The surface this antibody Fv covers is a largely helical patch, bordered by loops and a short stretch of strand, on a DUF3489 domain-containing protein from Alphaproteobacteria.

Target sequence: MTKAKQQTATPVSEKGPSKLDRLIALLRQPDGATMPVMMEATQWQAHSVRGALAGSLRKKGHAVQSAAKDGVRTWRIVEAAQ

Starting heavy (VH) and light (VL) chains: VH: EVQLQESGAELMKPGASVKISCKATGYSFTKYAMEWIKQRPGHSLEWIGEIDLHFNLLYYNEKVKGKVTFTADASSNTAYMQLSSLTSEDSAVYYCARMNNGLDYWGQGTTLTVSS VL: DIELTQSPATLSVTPGDSVSLSCRASQSVQNLLHWYQQKSHESPRLLIKYAKKLVSGIPSRFSGSGSGTDFTLSINSVETEDFGVYFCQQDDDLPLTFGGGTKLDIK

The two are predicted to dock like this:
């Protein structure tokens, strides 16, 4: 059994992805995430989530945007257009 | 017991600058963000901004851009807010407050009066 | 900016009355809404967090309800120490914003 071109997915570690990794995963979803969803995933209060969005994710090279979607503020990671 | 002690009342002239202090006791100062709030007589509460020592971030309300500077001294558990180019519209009570799932502790307020 | 509109502006009641204070947001803040009490010449005091959660040490006659854009603070059997101004505040997005307040006065 030979795999000529296999893109190895970065495994989700069963050793506990960091709270920041969980946040990134949420923000990469097509619909992004709301503040309560991010708070639940991280167990952080809102200002801590905002701190991670503005500081920690930026240091890892992620750009985060927010927009109102159906009257609810959502956040997502934006990728550069190809 | 968590306590936020602000500096005393200030009487200032237009164009001057003032620095208000907020000393925190009874908790780990750098673990929580601190918010600054303005209250003019007959007006509601207005958020000025936040200093977050854990993430090393400062947030300012766009309405106070260029007027306000936040600093802190972790060794003395003291946050500072400097207001510059004072006008009569800066006359207000200024509060510091700890953010912990709501503003759970507030300073006693610093009254700033700006008059010619 | 998320605008919070409180009503009524002033509410005059007799001790023992039950009252409801309204806070309406210009867009959904989900459950990230907090309520504060400010008595004359005092700093605000946190009463209710996340729309519905009573803060430890606050009397059980206070309760909160609502989500999204419409929120209510209720006081069952107002006591004389309850007179003052009540503010809502949202924590869903920056800038943090407060409502204009409802003044609870003795009739």
């Amino acid at each position: 059994m030979t795999k000529a071109k296999q893109q190895t997915a970065t495994p989700v570690s069963e050793k506990g992805p960091s709270k920041l990794d969980r946040l990134i995963a949420l923000l990469r979803q097509p619909d992004g995430a709301t503040m309560p969803v991010m708070m639940e995933a991280t167990q952080w209060q809102a200002h801590s989530v905002r701190g991670a969005l503005a500081g920690s994710l930026r240091k890892k090279g992620h750009a985060v945007q927010s927009a109102a979607k159906d009257g609810v503020r959502t956040w997502r990671i934006v990728e550069a257009a190809q | 017991e968590v306590q936020l002690q602000e500096s005393g009342a200030e009487l200032m002239k237009p164009g001057a600058s003032v620095k208000i202090s907020c000393k925190a006791t009874g908790y780990s100062f750098t673990k929580y963000a601190m918010e600054w709030i303005k209250q003019r007589p007959g007006h509601s509460l207005e958020w000025i901004g936040e200093i977050d020592l854990h993430f090393n971030l400062l947030y300012y309300n766009e309405k106070v851009k260029g007027k306000v500077t936040f600093t802190a001294d972790a060794s003395s558990n003291t946050a500072y807010m400097q207001l510059s180019s004072l006008t009569s519209e800066d006359s207000a009570v200024y509060y510091c407050a700890r953010m912990n799932n709501g503003l759970d502790y507030w300073g006693q307020g610093t009254t700033l009066t700006v008059s010619s | 900016d998320i605008e919070l509109t409180q009503s009524p502006a002033t509410l005059s009641v007799t001790p023992g009355d039950s009252v409801s204070l309204s806070c309406r947001a210009s867009q959904s803040v989900q459950n990230l809404l907090h309520w504060y009490q400010q008595k004359s010449h005092e700093s605000p005091r946190l009463l209710i967090k996340y729309a519905k959660k009573l803060v430890s040490g606050i009397p059980s006659r206070f309760s909160g309800s609502g989500s999204g854009t419409d929120f209510t603070l209720s006081i069952n059997s107002v006591e004389t120490e309850d007179f003052g101004v009540y503010f809502c505040q949202q924590d869903d997005d920056l800038p943090l914003t407060f409502g204009g307040g409802t003044k609870l006065d003795i009739k």

All structures and binding effects here come from computational prediction, not measurement. Numbering runs sequentially along each chain, and antibody residues are marked heavy or light. Each mutant is compared with the template, the best design so far.

Heavy D52 hydrogen-bonds to target H47, and heavy L57 rests against target G51. Which way do heavy D52N and L57Q together shift affinity?

Neither way; predicted affinity is about the same, and the template stays. Heavy N52 only grazes H47, while heavy Q57 keeps the G51 contact and adds a hydrogen bond to its backbone. The loss and gain may cancel.

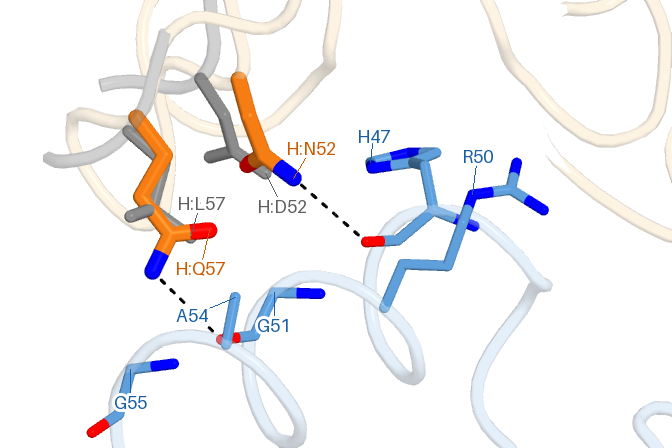
Heavy L57Q and D52N near target H47, G51 and G55, with old side chains gray, new ones orange and target residues blue. Each close-up shows one of several predicted models, with close polar atoms joined by dashes; the description keeps to bonds found in a majority of the models.

Light Q30 hydrogen-bonds to target T34 and lies against P36 and V72. Is light Q30Y a stronger or weaker binder than the template?

It is predicted to be about on par, and is not kept. The ring covers T34 and P36 but gives up the hydrogen bond and V72. Light Q27 gains target G71, while light S28 loses V72 and light L32 loses P36, apparently an even trade.

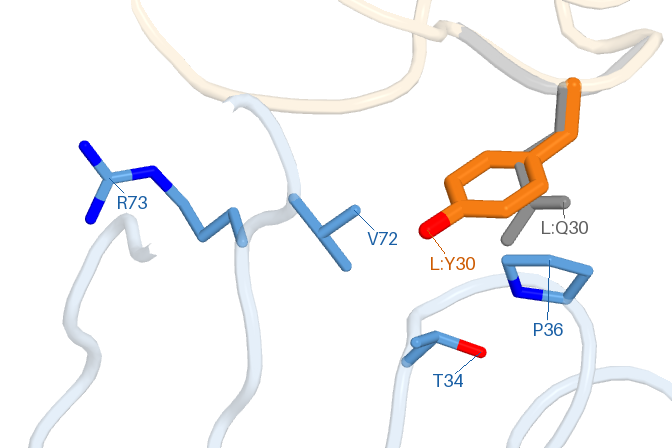
Light Q30Y near target T34, P36 and V72, with the old binder overlaid on the new pose.

Heavy D52 bonds to target H47, while light S28 makes a backbone-to-backbone hydrogen bond with target G71 and touches V72. Do heavy D52P and light S28L disrupt association?

Yes, predicted binding weakens, and the mutant has no reliable placement on the target. Proline cannot make the aspartate's hydrogen bond and may distort the loop, but either mutation could be responsible.

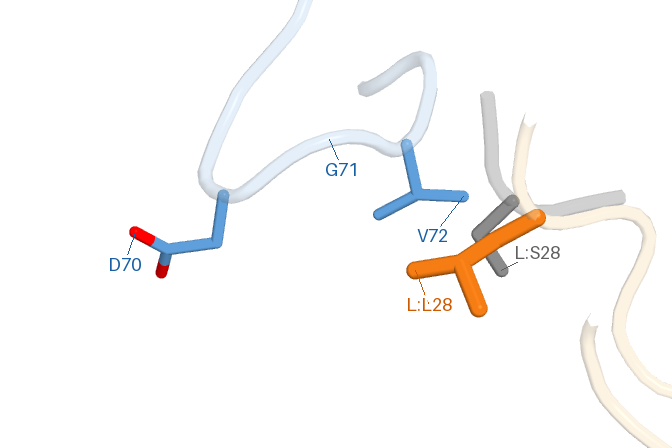
Light S28L beside target D70, G71 and V72.

Heavy Y32 only brushes target Q45, and light S28 sits against target G71 and V72. What is your best estimate of the effect of heavy Y32F with light S28T?

Binding weakens, by this estimate, and the modelled arrangement becomes uncertain. Both changes are conservative, and the contacts do not explain the loss.

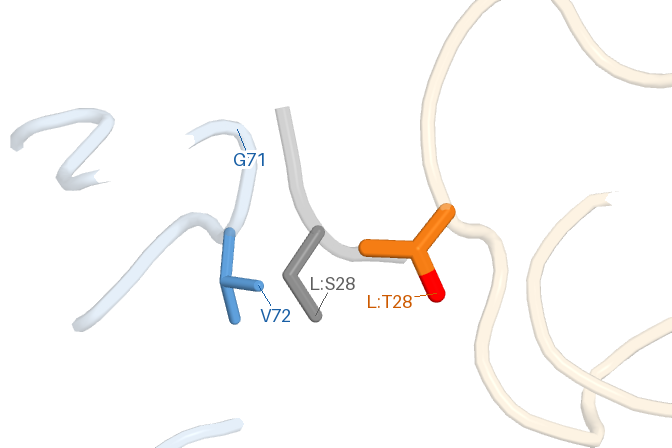
Light S28T beside target G71 and V72.

Light D92 lies just within reach of target M35, P36, R50, R73 and W75. If the template acquired light D92Y, which way would binding move?

Sharply downward, most likely, with no dependable model of the complex. Tyrosine removes a negative charge near two arginines and may crowd an enclosed spot, so even a faintly touching residue can matter.

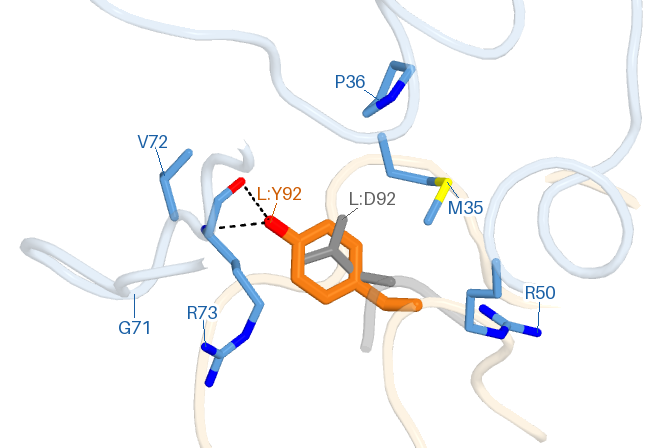
Light D92Y among target M35, P36, R50 and R73.

Heavy F55 covers target S48, G51 and A52, and heavy Y59 hydrogen-bonds to the backbone of target R50. Light S28 pairs with target G71, and light L96 skims R50. How do heavy F55Y and Y59H with light S28N and L96Y alter the interaction?

The predicted interaction is greatly diminished, and the antibody's position is unresolved. With changes in three loops, no single mutation can be blamed.

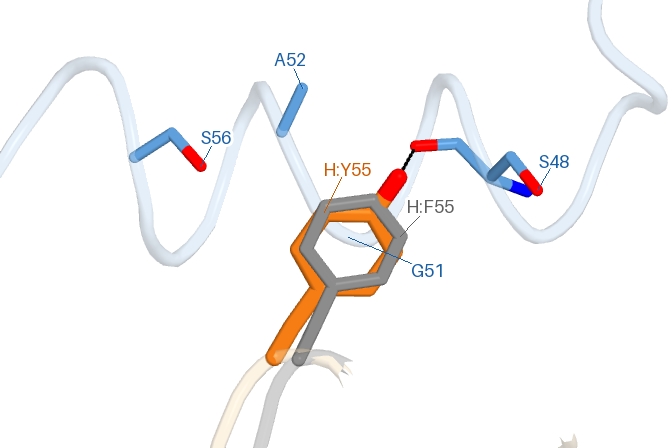
Heavy F55Y near target S48, G51, A52 and S56.

Heavy F55 and L57 meet around target G51, light Q30 contacts target T34, P36 and V72, and light D92 sits loosely near target R50 and R73. In which direction do heavy F55I and L57Q with light Q30Y and D92E shift affinity?

Upward; predicted affinity rises, and this mutant becomes the template. The antibody shifts on the target. Heavy I55 holds only G51, and heavy Q57 brushes A54 and G55. Light Y30 covers T34 and P36, with the same neighboring gains and losses it brought alone, and light E92 keeps a negative charge near the arginines. The contacts do not explain the gain, which belongs to the combination.

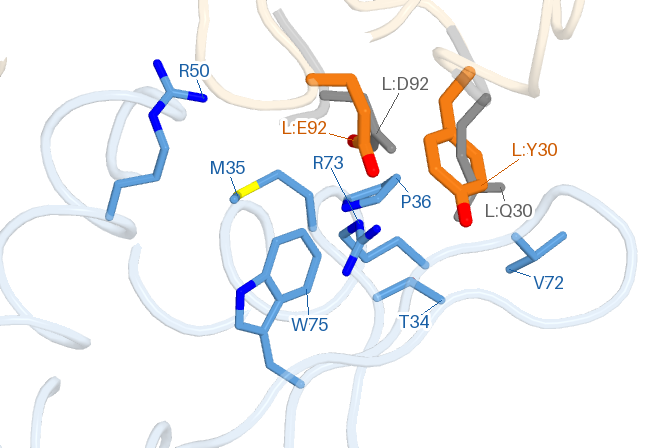
Light Q30Y and D92E near target T34, P36, R50, R73 and W75.

Light L32 nestles against target M35 and M39. Does light L32N bind more strongly or more weakly than the template?

Much more weakly, the prediction says, and it cannot be placed with confidence. A polar amide is probably a poor partner for two greasy methionines.

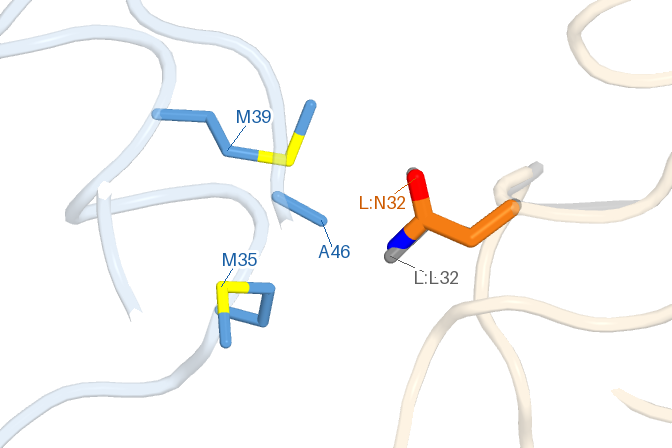
Light L32N near target M35, M39 and A46, overlaid on the template's pose.

Light Y30 lies across target T34 and P36. Does light Y30R disrupt association?

Yes, severely in the model, which yields no trustworthy complex. Aromatic rings stack well on proline, whereas flexible, charged arginine likely suits this surface poorly.

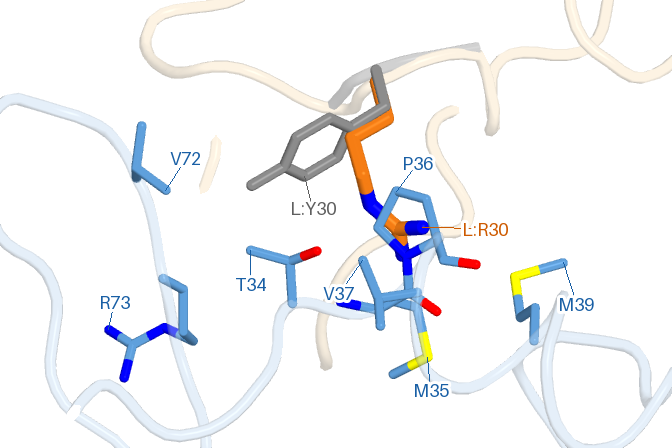
Light Y30R near target T34, P36 and R73, overlaid on the template's pose.

With the same ring resting on target T34 and P36, would you estimate that light Y30L strengthens, weakens or preserves binding?

It weakens binding greatly, by this estimate, leaving the orientation in doubt. Hydrophobicity alone seems insufficient. The tyrosine and the original glutamine both offer a flat group and a polar tip, which leucine lacks.

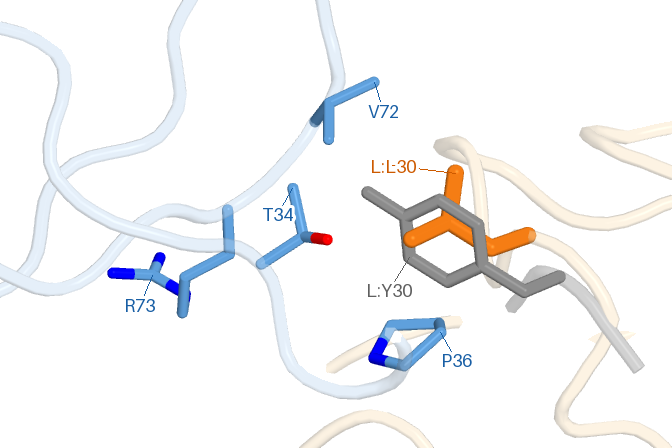
Light Y30L near target T34, P36 and V72.

Heavy I55 touches target G51, heavy Y59 now only skims target R50, G51 and A54, and heavy N100 brushes target Q45. Light Y30 covers target T34 and P36. Where would binding move with heavy I55V, Y59M and N100T plus light Y30E?

Far downward, most likely, and no convincing arrangement emerges. Losing light Y30 could be enough, given the single mutants there, but the heavy mutations may contribute.

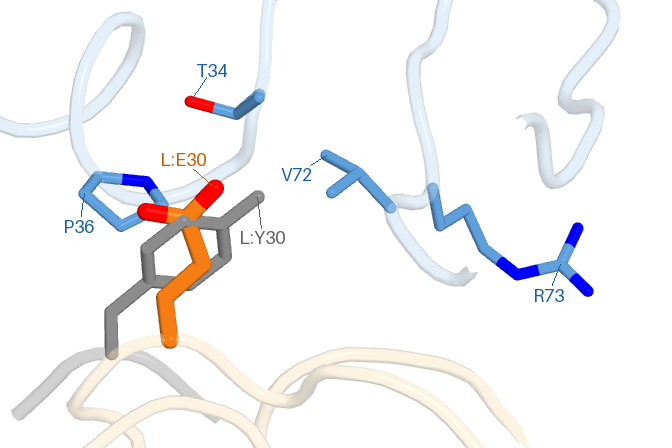
Light Y30E near target T34, P36 and R73.

Light D91 holds target R50 through a salt bridge and a backbone hydrogen bond. How does light D91S alter the interaction?

It is strongly diminished in the prediction, with no credible binding geometry. Serine retains the backbone but cannot form the salt bridge, suggesting that the charge pair is an anchor.

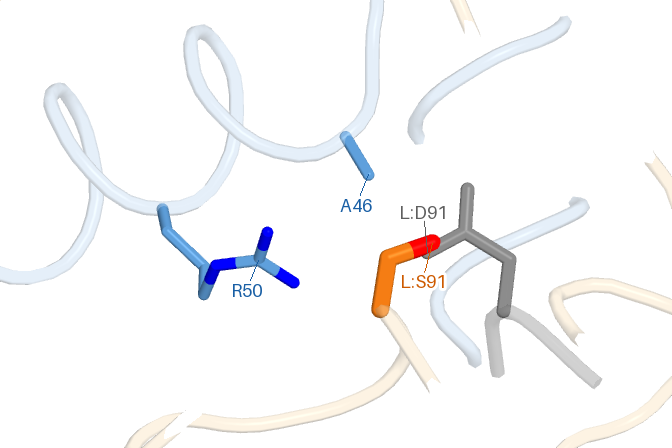
Light D91S near target A46 and R50.

Light S28 retains its backbone hydrogen bond with target G71 but no longer rests on V72. Which way does light S28Q shift affinity?

Strongly upward in the prediction, making this the new template. Light Q28 keeps the backbone bond and reaches V72, and heavy N101 now lies against target Q45. The longer side chain may restore contact lost earlier and help seat the whole antibody. Previous mutations here came with other changes on a different template, so they make poor comparisons.

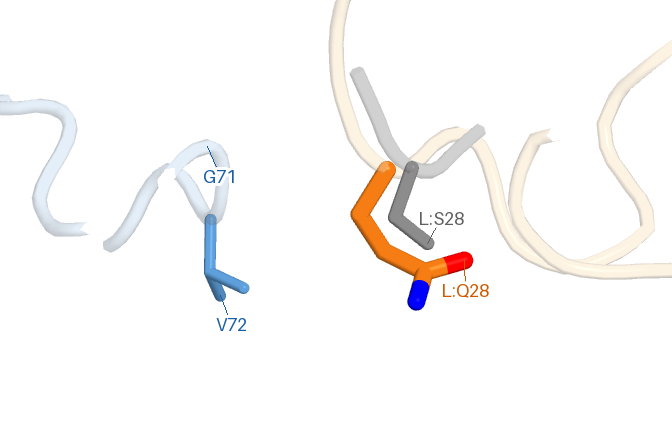
Light S28Q beside target G71 and V72.

Light L32 still sits against target M35 and M39. Is light L32F a stronger or weaker binder than the template?

It is predicted to be far weaker, and its placement is unreliable. Phenylalanine is hydrophobic but bulkier and more rigid. Together with the asparagine result, this suggests a site that selects for both nonpolar character and leucine's shape.

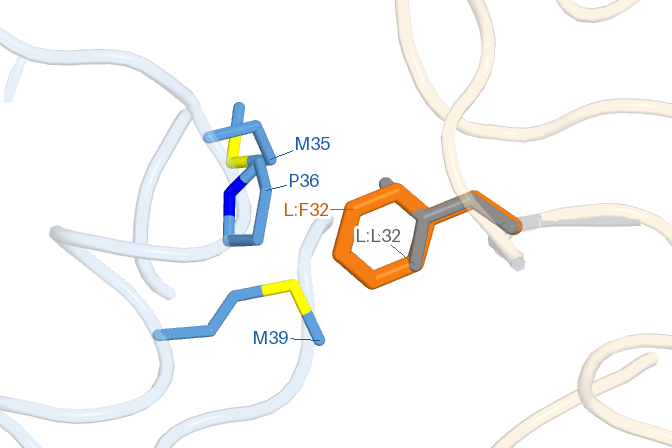
Light L32F near target M35, P36 and M39, overlaid on the template's pose.

Heavy I55 contacts only target G51, and heavy Y59 hovers near target R50, G51 and A54. Do heavy I55F and Y59F disrupt association?

No, predicted association improves, and both mutations enter the template. The restored heavy F55 spreads over W44, S48, G51 and A52, heavy F59 settles on G51 and A54, and heavy Q57 gains A54 and G55. Glycine and alanine leave a helix face open, which probably lets flat rings approach closely, though the two mutations' shares cannot be separated.

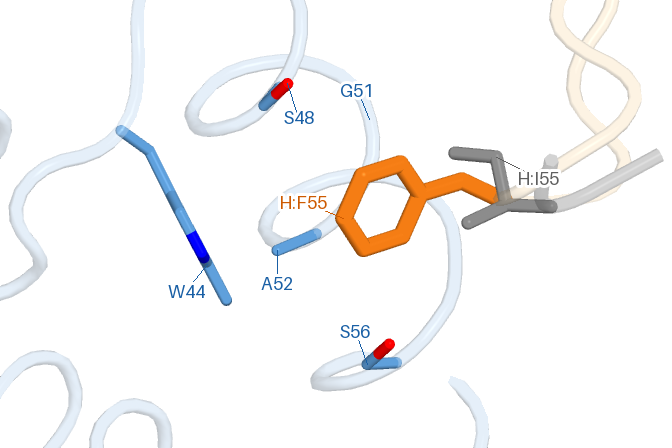
Heavy I55F near target W44, S48, G51 and A52.

Heavy Q57 lies along target G51, A54 and G55, and heavy M99 rests on target H47. What is your best estimate for heavy Q57D with M99S?

Binding weakens, by this estimate, so the template stays. Heavy D57 only grazes G51 and G55, while heavy S99 keeps touching H47 and adds a backbone hydrogen bond to it. Shorter side chains may sacrifice more coverage than that bond repays.

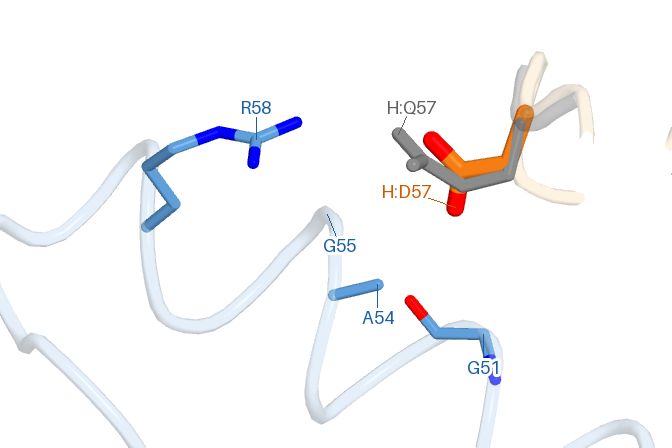
Heavy Q57D near target G51, A54 and G55.

The best design overall carries heavy L57Q and Y59F with light S28Q, Q30Y and D92E, and has heavy F55 as at the start. Its modelled interface is confident, and it is predicted to bind far better than the starting antibody.

Final sequences: VH: EVQLQESGAELMKPGASVKISCKATGYSFTKYAMEWIKQRPGHSLEWIGEIDLHFNQLFYNEKVKGKVTFTADASSNTAYMQLSSLTSEDSAVYYCARMNNGLDYWGQGTTLTVSS VL: DIELTQSPATLSVTPGDSVSLSCRASQQVYNLLHWYQQKSHESPRLLIKYAKKLVSGIPSRFSGSGSGTDFTLSINSVETEDFGVYFCQQDEDLPLTFGGGTKLDIK

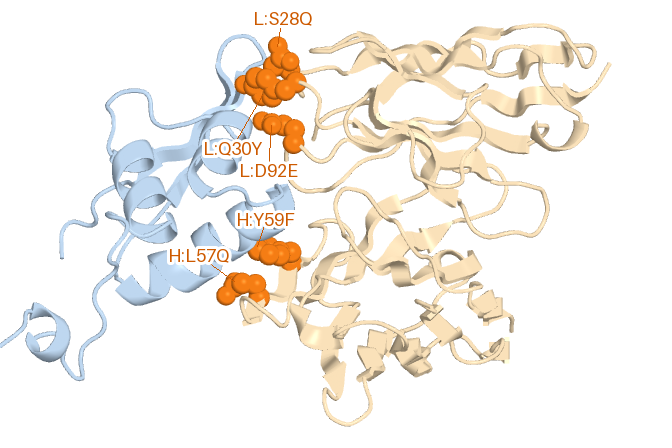
The final complex, with the target pale blue, the antibody pale orange and side chains that differ from the start as orange spheres.

Against this target, the predictions favor negative charge facing R50 and R73: aspartates at light 91 and 93 for salt bridges, with an acidic residue at light 92 nearby. They favor leucine at light 32 against target M35 and M39, tyrosine at light 30 over target T34 and P36, and glutamine at light 28, whose backbone bonds to target G71. On the small-residue helix face around target G51, they favor phenylalanines at heavy 55 and 59 with glutamine at heavy 57. Heavy A33 and M99 on target H47, heavy N101 on target Q45 and light L94 on target R50 round out the modelled interface, though none is tested alone.

The predictions argue against serine at light 91, tyrosine at light 92, a polar or bulkier residue at light 32, and arginine or leucine at light 30. Shortening heavy 57 and 99 together is also disfavored, even though it adds a hydrogen bond.